Engineer: The target is a DUF4174 domain-containing protein from Paracoccaceae: MLRATLIALIAATALPATAQEVLDEYLWQARPIVLFANSPNDPRLVQQLDMLTQAERDLEERDVVIIVDTDDESDLRTEFRPQDFQFLLIGKDGQVQYRRPDPVPVRELVRVIDRMPLRRQEMGRN
The starting design is a 92-residue minibinder: DDEEEEEEEEEEEEEEDEKEEDLELLEMMMKRFEEYVIRTLKRLAKLLKEAESGDGSSEEAEEIEKILKKFLKNMKRLMKRFYDILKRLLSL

A model of the two together, with the target as the first chain:
Amino acid sequence: MLRATLIALIAATALPATAQEVLDEYLWQARPIVLFANSPNDPRLVQQLDMLTQAERDLEERDVVIIVDTDDESDLRTEFRPQDFQFLLIGKDGQVQYRRPDPVPVRELVRVIDRMPLRRQEMGRN
Amino acid sequence: DDEEEEEEEEEEEEEEDEKEEDLELLEMMMKRFEEYVIRTLKRLAKLLKEAESGDGSSEEAEEIEKILKKFLKNMKRLMKRFYDILKRLLSL
């Protein structure tokens, strides 16, 4: 398929988009969770991923996508400047809705998402 | 009968609150889209200026095409959500 030609050109440039441009792909469609850590072996990152994988149905229902960022030079880190482990939740409207320096329990995540305006609309407001 | 009347009043108040929330949601979506349009136009203007300074580079043209494709995709997503909310506001 000729769509592969455009993908190959993006890879050939090797430069990531700005943080805004990376997140704009999710506008109106998904709620990114960005997990910043200095290493893929960070105990807080491991703990957070374990919590999230056990709640896959809750995350899928809410259109959550998980982005793990352990790259020191990423556009996301340049924009958000985490010091260490960081949990970041972005709404479908592209705005940062929740940010914590520690792992977030799924119950809290669900509560935060279910109060978002677009989530309330999706649930039919019952 | 008193319970029925109270339920009807609560239902009407709830419908009005939902309509207000939908209107606020439409407004928020338009504001975020406007911000996205402005960001996109600034990026396109920069690429066009760079293409003008260079020898008509095909690299800038390919990046412009990529940006326009993403913009169209995001506009379609917005339109779908806007329509869904508007349909609820106008439906019985």
Where do they meet?

Analyst: Two binder helices lie across target Trp28 and Leu27. On one side are the target's acidic Glu21, Asp24 and Glu25; on the other, its stretch from Pro117 to Arg125. Every structure and binding effect discussed here is computed, not measured.

Engineer: The first candidate mutates the binder with Glu18Arg + Leu78Phe.

Analyst: It is predicted to bind better and becomes the working design. In the second helix, Phe78 keeps leucine's contact with target Trp28, and an aromatic ring plausibly suits that indole. In the first, position 18 loses its contact with target Arg125. Binder Arg81 also gains contacts with target Leu118, Gln121 and Glu122. Neither mutation can take sole credit.

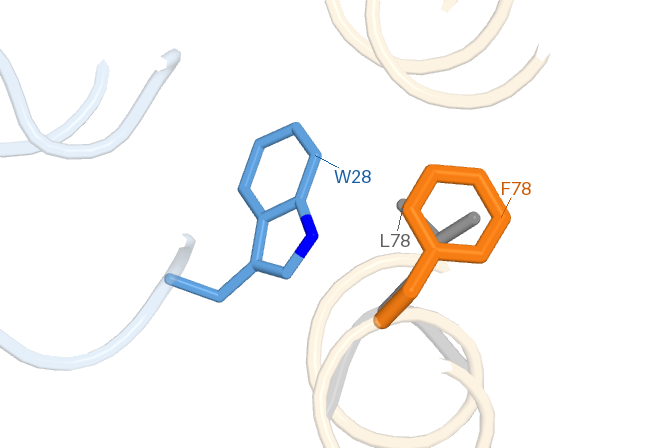
Leu78Phe beside target Trp28, with the old side chain gray, the new one orange and target residues blue. Dashes in these pictures mark polar contacts in a single prediction; the text goes by what most predictions agree on, which may be fewer bonds.

Engineer: What about Arg32Thr + Arg88Asn?

Analyst: That pair is predicted to bind worse. The shorter Thr32 touches target Trp28 and Asp93 but no longer Gln95, while Asn88 hydrogen-bonds to the backbone of target Asn126. Binder Phe33 reaches target Trp28, but binder Met29 and Arg77 lose their packing against it, which may be the cost.

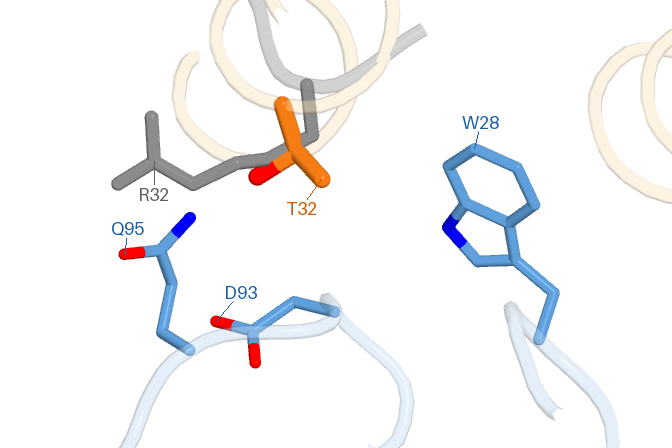
Arg32Thr with target Trp28, Asp93 and Gln95.

Engineer: And Lys73Arg + Asn74Val, in the second helix?

Analyst: This is predicted to be advantageous, and both are carried forward. Lys73 has no lasting contact, whereas Arg73 forms a salt bridge with target Glu25. Val74 gives up a hydrogen bond to target Trp28 but still rests against target Leu27, a natural partner for a nonpolar side chain.

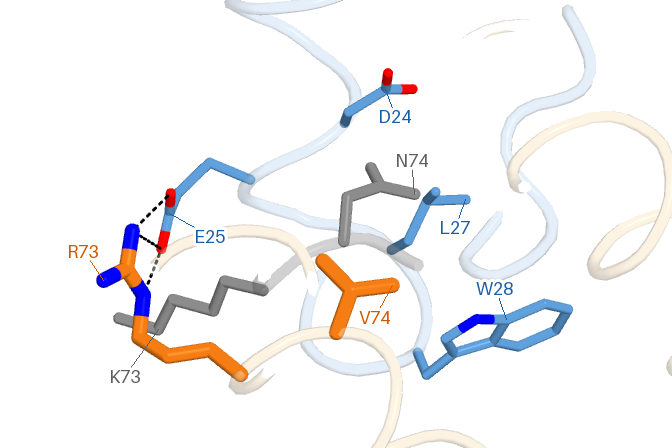
Lys73Arg + Asn74Val with target Asp24, Glu25, Leu27 and Trp28.

Engineer: How does Glu21Gln + Arg32Asn fare?

Analyst: It is predicted to bind far worse, with no reliable placement on the target. Binder Glu21 normally pairs with target Arg120 and Arg125, and neutral glutamine cannot form those salt bridges. Asparagine is probably too short to span target Trp28 and Gln95 as Arg32 does.

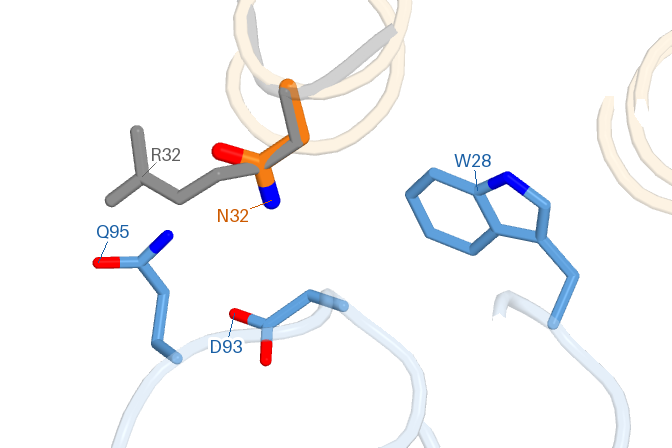
Arg32Asn with target Trp28, Asp93 and Gln95.

Engineer: Next is Met29Val + Tyr36Trp, in the first helix.

Analyst: These are predicted to be very damaging. Val29 still touches target Trp28, and Trp36 keeps tyrosine's partners, target Asp24 and Leu27, adding a hydrogen bond to the aspartate. However, the second helix loses packing against target Glu25, Gln121 and Glu122. Perhaps the altered shapes disturb how it sits.

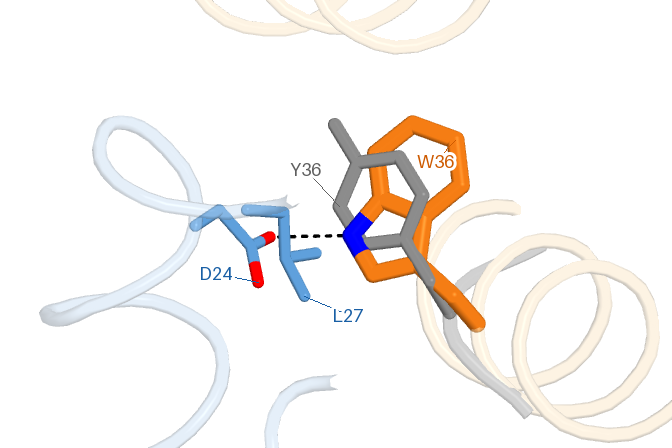
Tyr36Trp with target Asp24 and Leu27.

Engineer: What happens with Arg32Tyr + Glu63Leu?

Analyst: The candidate is predicted to bind much worse, and its position becomes uncertain. Leu63 removes a negative charge near target Glu21, which ought to help. Suspicion therefore falls on exchanging flexible, charged Arg32 for a rigid ring beside target Trp28, though the pair cannot settle that.

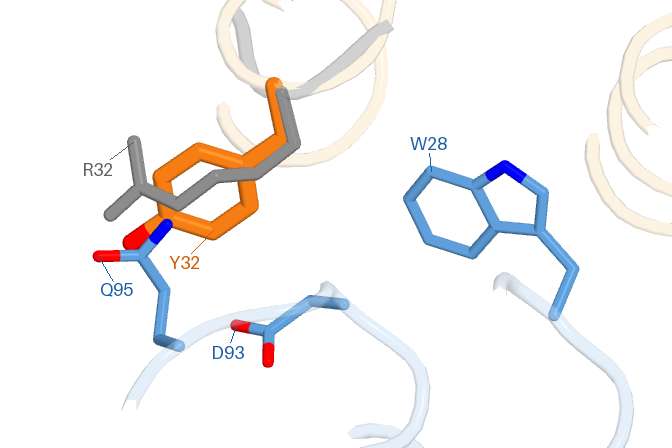
Arg32Tyr with target Trp28, Asp93 and Gln95.

Engineer: And Met29Ile + Arg81Thr?

Analyst: They are predicted to be tolerated, with no clear gain, so the working design stays. Ile29 keeps target Trp28 and adds target Leu118. Thr81 loses arginine's salt bridge to target Glu122 and hydrogen bond to Gln121, but also removes a positive charge near target Lys92. The effects may cancel.

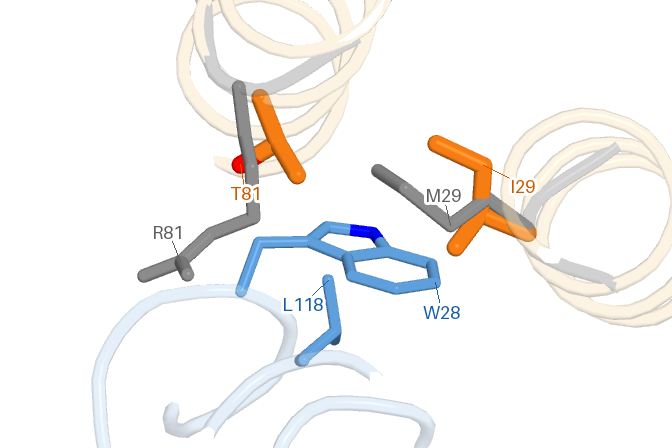
Met29Ile + Arg81Thr with target Trp28 and Leu118.

Engineer: What does Leu25Phe + Arg43Met do?

Analyst: It is predicted to be severely damaging, leaving no dependable binding arrangement. Binder Leu25 nestles against target Pro117, Leu118 and Gln121, where a ring may be too bulky. Methionine also cannot replace Arg43's salt bridge to target Glu21.

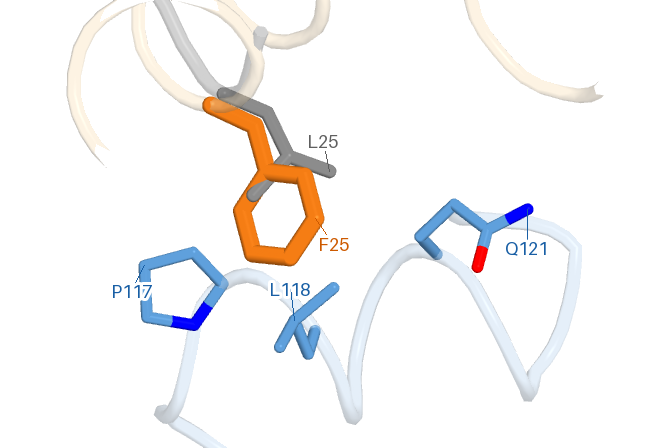
Leu25Phe with target Pro117, Leu118 and Gln121.

Engineer: Consider Arg39Asp + Phe78Val.

Analyst: This one is predicted to bind far worse and has no convincing fit. Arg39 lies against target Gln20 and pairs with target Asp24, so aspartate would turn attraction into repulsion. Valine also offers target Trp28 much less surface than phenylalanine.

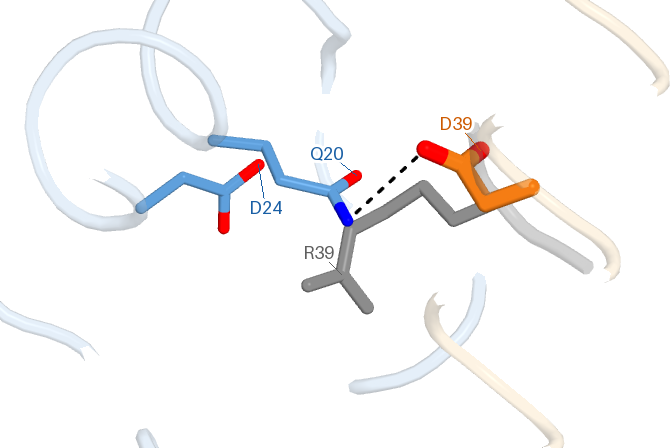
Arg39Asp with target Gln20 and Asp24.

Engineer: How about Met29Leu + Arg88Gln?

Analyst: The pair is predicted to bind worse. Leu29 keeps target Trp28 and adds Leu118, while Gln88 hydrogen-bonds to target Gln121 and Asn126, where arginine only grazes the surface. These added contacts do not explain the decline.

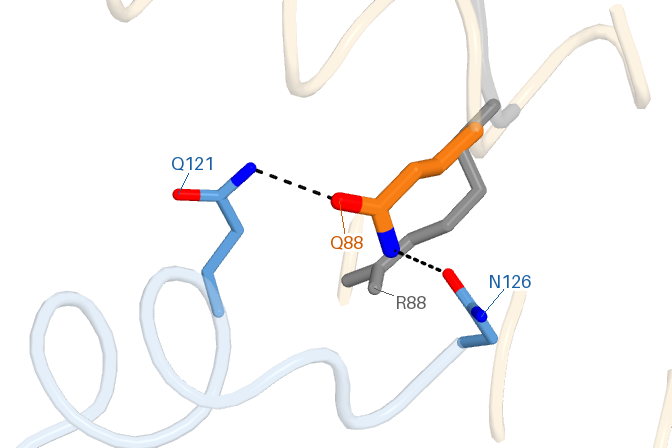
Arg88Gln with target Gln121 and Asn126.

Engineer: And Ile67Arg + Arg88Phe?

Analyst: It is predicted to bind about as well and is not adopted. Position 67 gains a salt bridge to target Glu21, while Phe88 finds no stable partner. Binder Arg77 loses its hydrogen bond to target Gln29, and binder Arg81 its packing against target Glu122, possibly offsetting the gain.

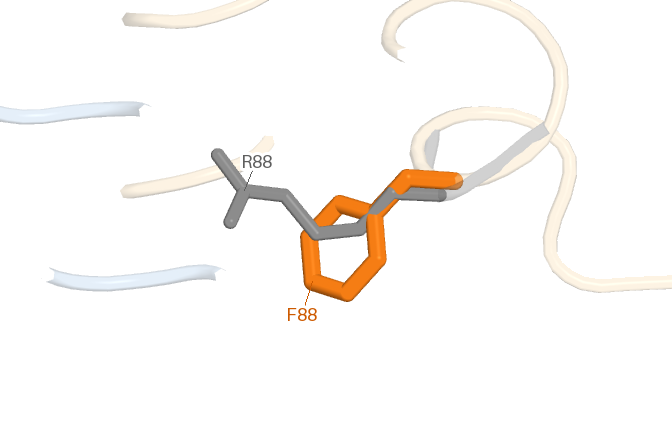
Arg88Phe, with no target residue close enough to draw.

Engineer: What comes of Arg39His + Val74Trp?

Analyst: That is predicted to be highly damaging, and the complex cannot be placed with confidence. Histidine, shorter and mostly neutral, is a poor substitute in Arg39's salt bridge to target Asp24. Tryptophan may also crowd target Leu27, which valine touches.

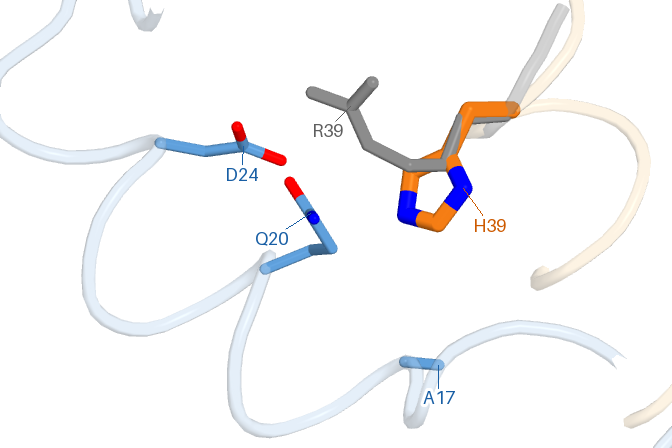
Arg39His with target Ala17, Gln20 and Asp24.

Engineer: Now Met29Trp + Arg32Ala.

Analyst: It is predicted to bind much worse, with no trustworthy pose. Both original side chains lie against target Trp28. Tryptophan may overfill methionine's space, while alanine removes the long chain that also reaches target Gln95.

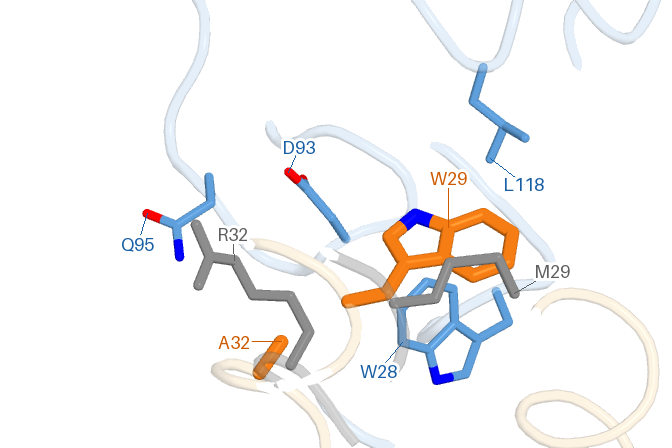
Met29Trp + Arg32Ala with target Trp28, Asp93, Gln95 and Leu118.

Engineer: What about Met28Asp + Arg39Leu?

Analyst: They are predicted to be damaging. Binder position 28 loses contact with target Asp93, which an aspartate would tend to repel, and Leu39 loses target Gln20 and Asp24. Binder Arg32 takes over the salt bridge to target Asp24 but leaves target Gln95, apparently an incomplete repair.

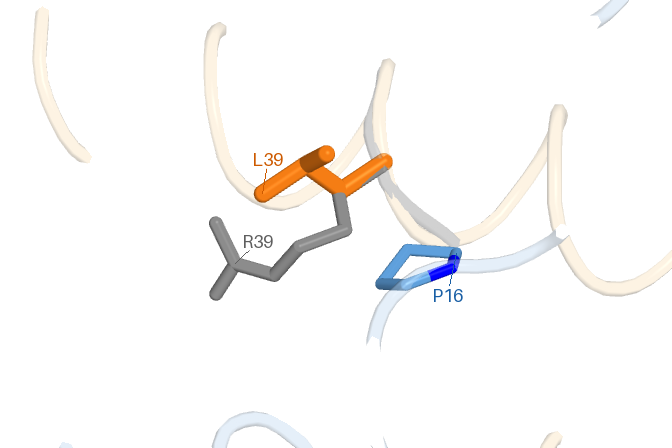
Arg39Leu with target Pro16.

Engineer: And Arg77Gln + Phe78Met?

Analyst: This candidate is predicted to bind far worse. Arg77 hydrogen-bonds to target Gln29 and the backbone of target Glu25 and Leu27, and lies against target Trp28. Glutamine merely touches Gln29. Met78 still meets target Trp28, but binder Arg73 loses its salt bridge. The broken polar network is a likely cause.

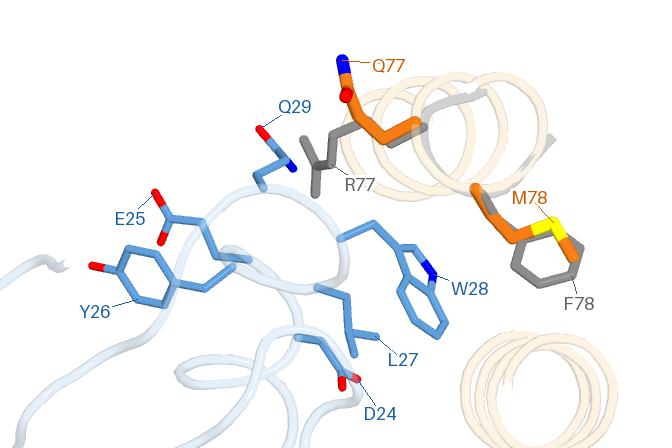
Arg77Gln + Phe78Met with target residues Asp24 through Gln29.

Engineer: How does Lys70Arg + Arg88Asn compare?

Analyst: It is predicted to bind better and becomes the working design. Arg70 trades lysine's backbone hydrogen bond to target Glu21 for packing against that residue, keeping target Asp24 and Glu25. Binder Arg77 gains a salt bridge to target Glu25, and binder Arg43 and Glu60 reach target Pro16 and Leu15, respectively. Asn88 only brushes target Gln121, so Arg70 seems the likelier contributor, though it is not isolated.

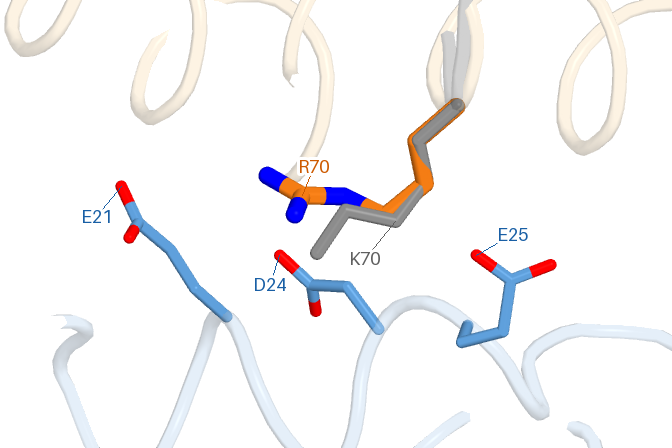
Lys70Arg with target Glu21, Asp24 and Glu25.

Engineer: And Asp22Ile + Ile85Val?

Analyst: They are predicted to be tolerated, without improvement, and are not kept. Ile22 gains contact with target Gln121, while the shorter Val85 mostly withdraws from it. The binder shifts, losing its new contacts with target Leu15 and Pro16.

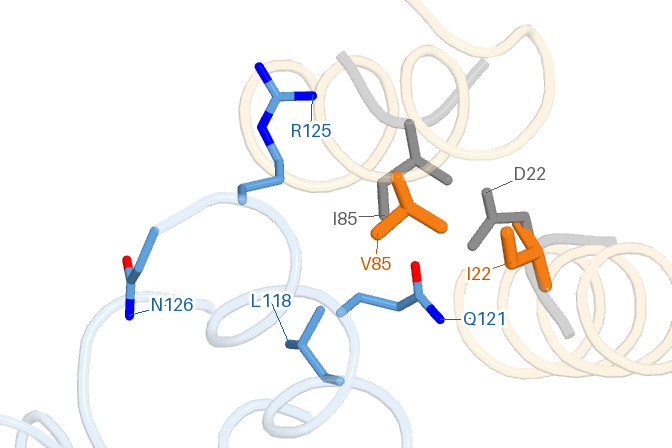
Asp22Ile + Ile85Val with target Leu118, Gln121, Arg125 and Asn126.

Engineer: Which design is best overall?

Analyst: The one carrying Glu18Arg + Lys70Arg + Lys73Arg + Asn74Val + Leu78Phe + Arg88Asn. It is predicted to bind far better than the start, with a confidently modelled interface: DDEEEEEEEEEEEEEEDRKEEDLELLEMMMKRFEEYVIRTLKRLAKLLKEAESGDGSSEEAEEIEKILKRFLRVMKRFMKRFYDILKNLLSL

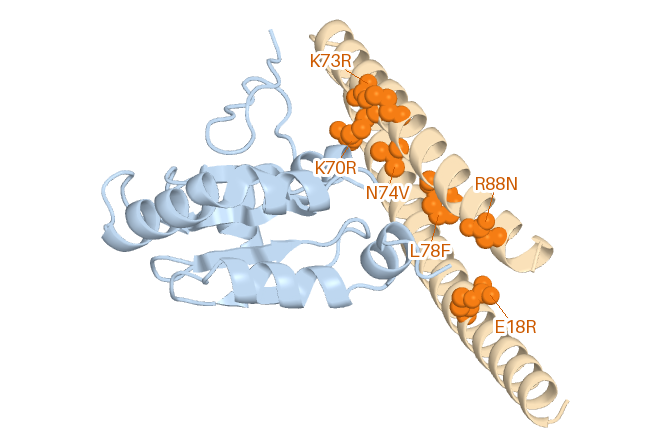
The final complex, with the target pale blue, the binder pale orange and side chains that differ from the start as orange spheres.

Engineer: What does this target want from a binder?

Analyst: The predictions favor close packing around target Trp28 and Leu27. Binder Met29, Phe78 and the long chain of Arg32 surround the tryptophan, while Tyr36 and a small nonpolar Val74 meet the leucine. Binder Leu25 covers target Pro117 and Leu118.

They also favor arginines at binder positions 39, 43, 70, 73 and 77, facing target Glu21, Asp24 and Glu25, with Arg77 also bonding to the backbone. The charges reverse where binder Glu21 meets target Arg120. Binder positions 22, 67, 81, 85 and 88 appear more forgiving.

They argue against replacing binder Arg32, Arg39 or Arg77, neutralizing binder Glu21 or Arg43, or putting bulkier rings at binder positions 25, 29, 36 and 74. Because the mutations come in pairs, each individual preference remains an inference.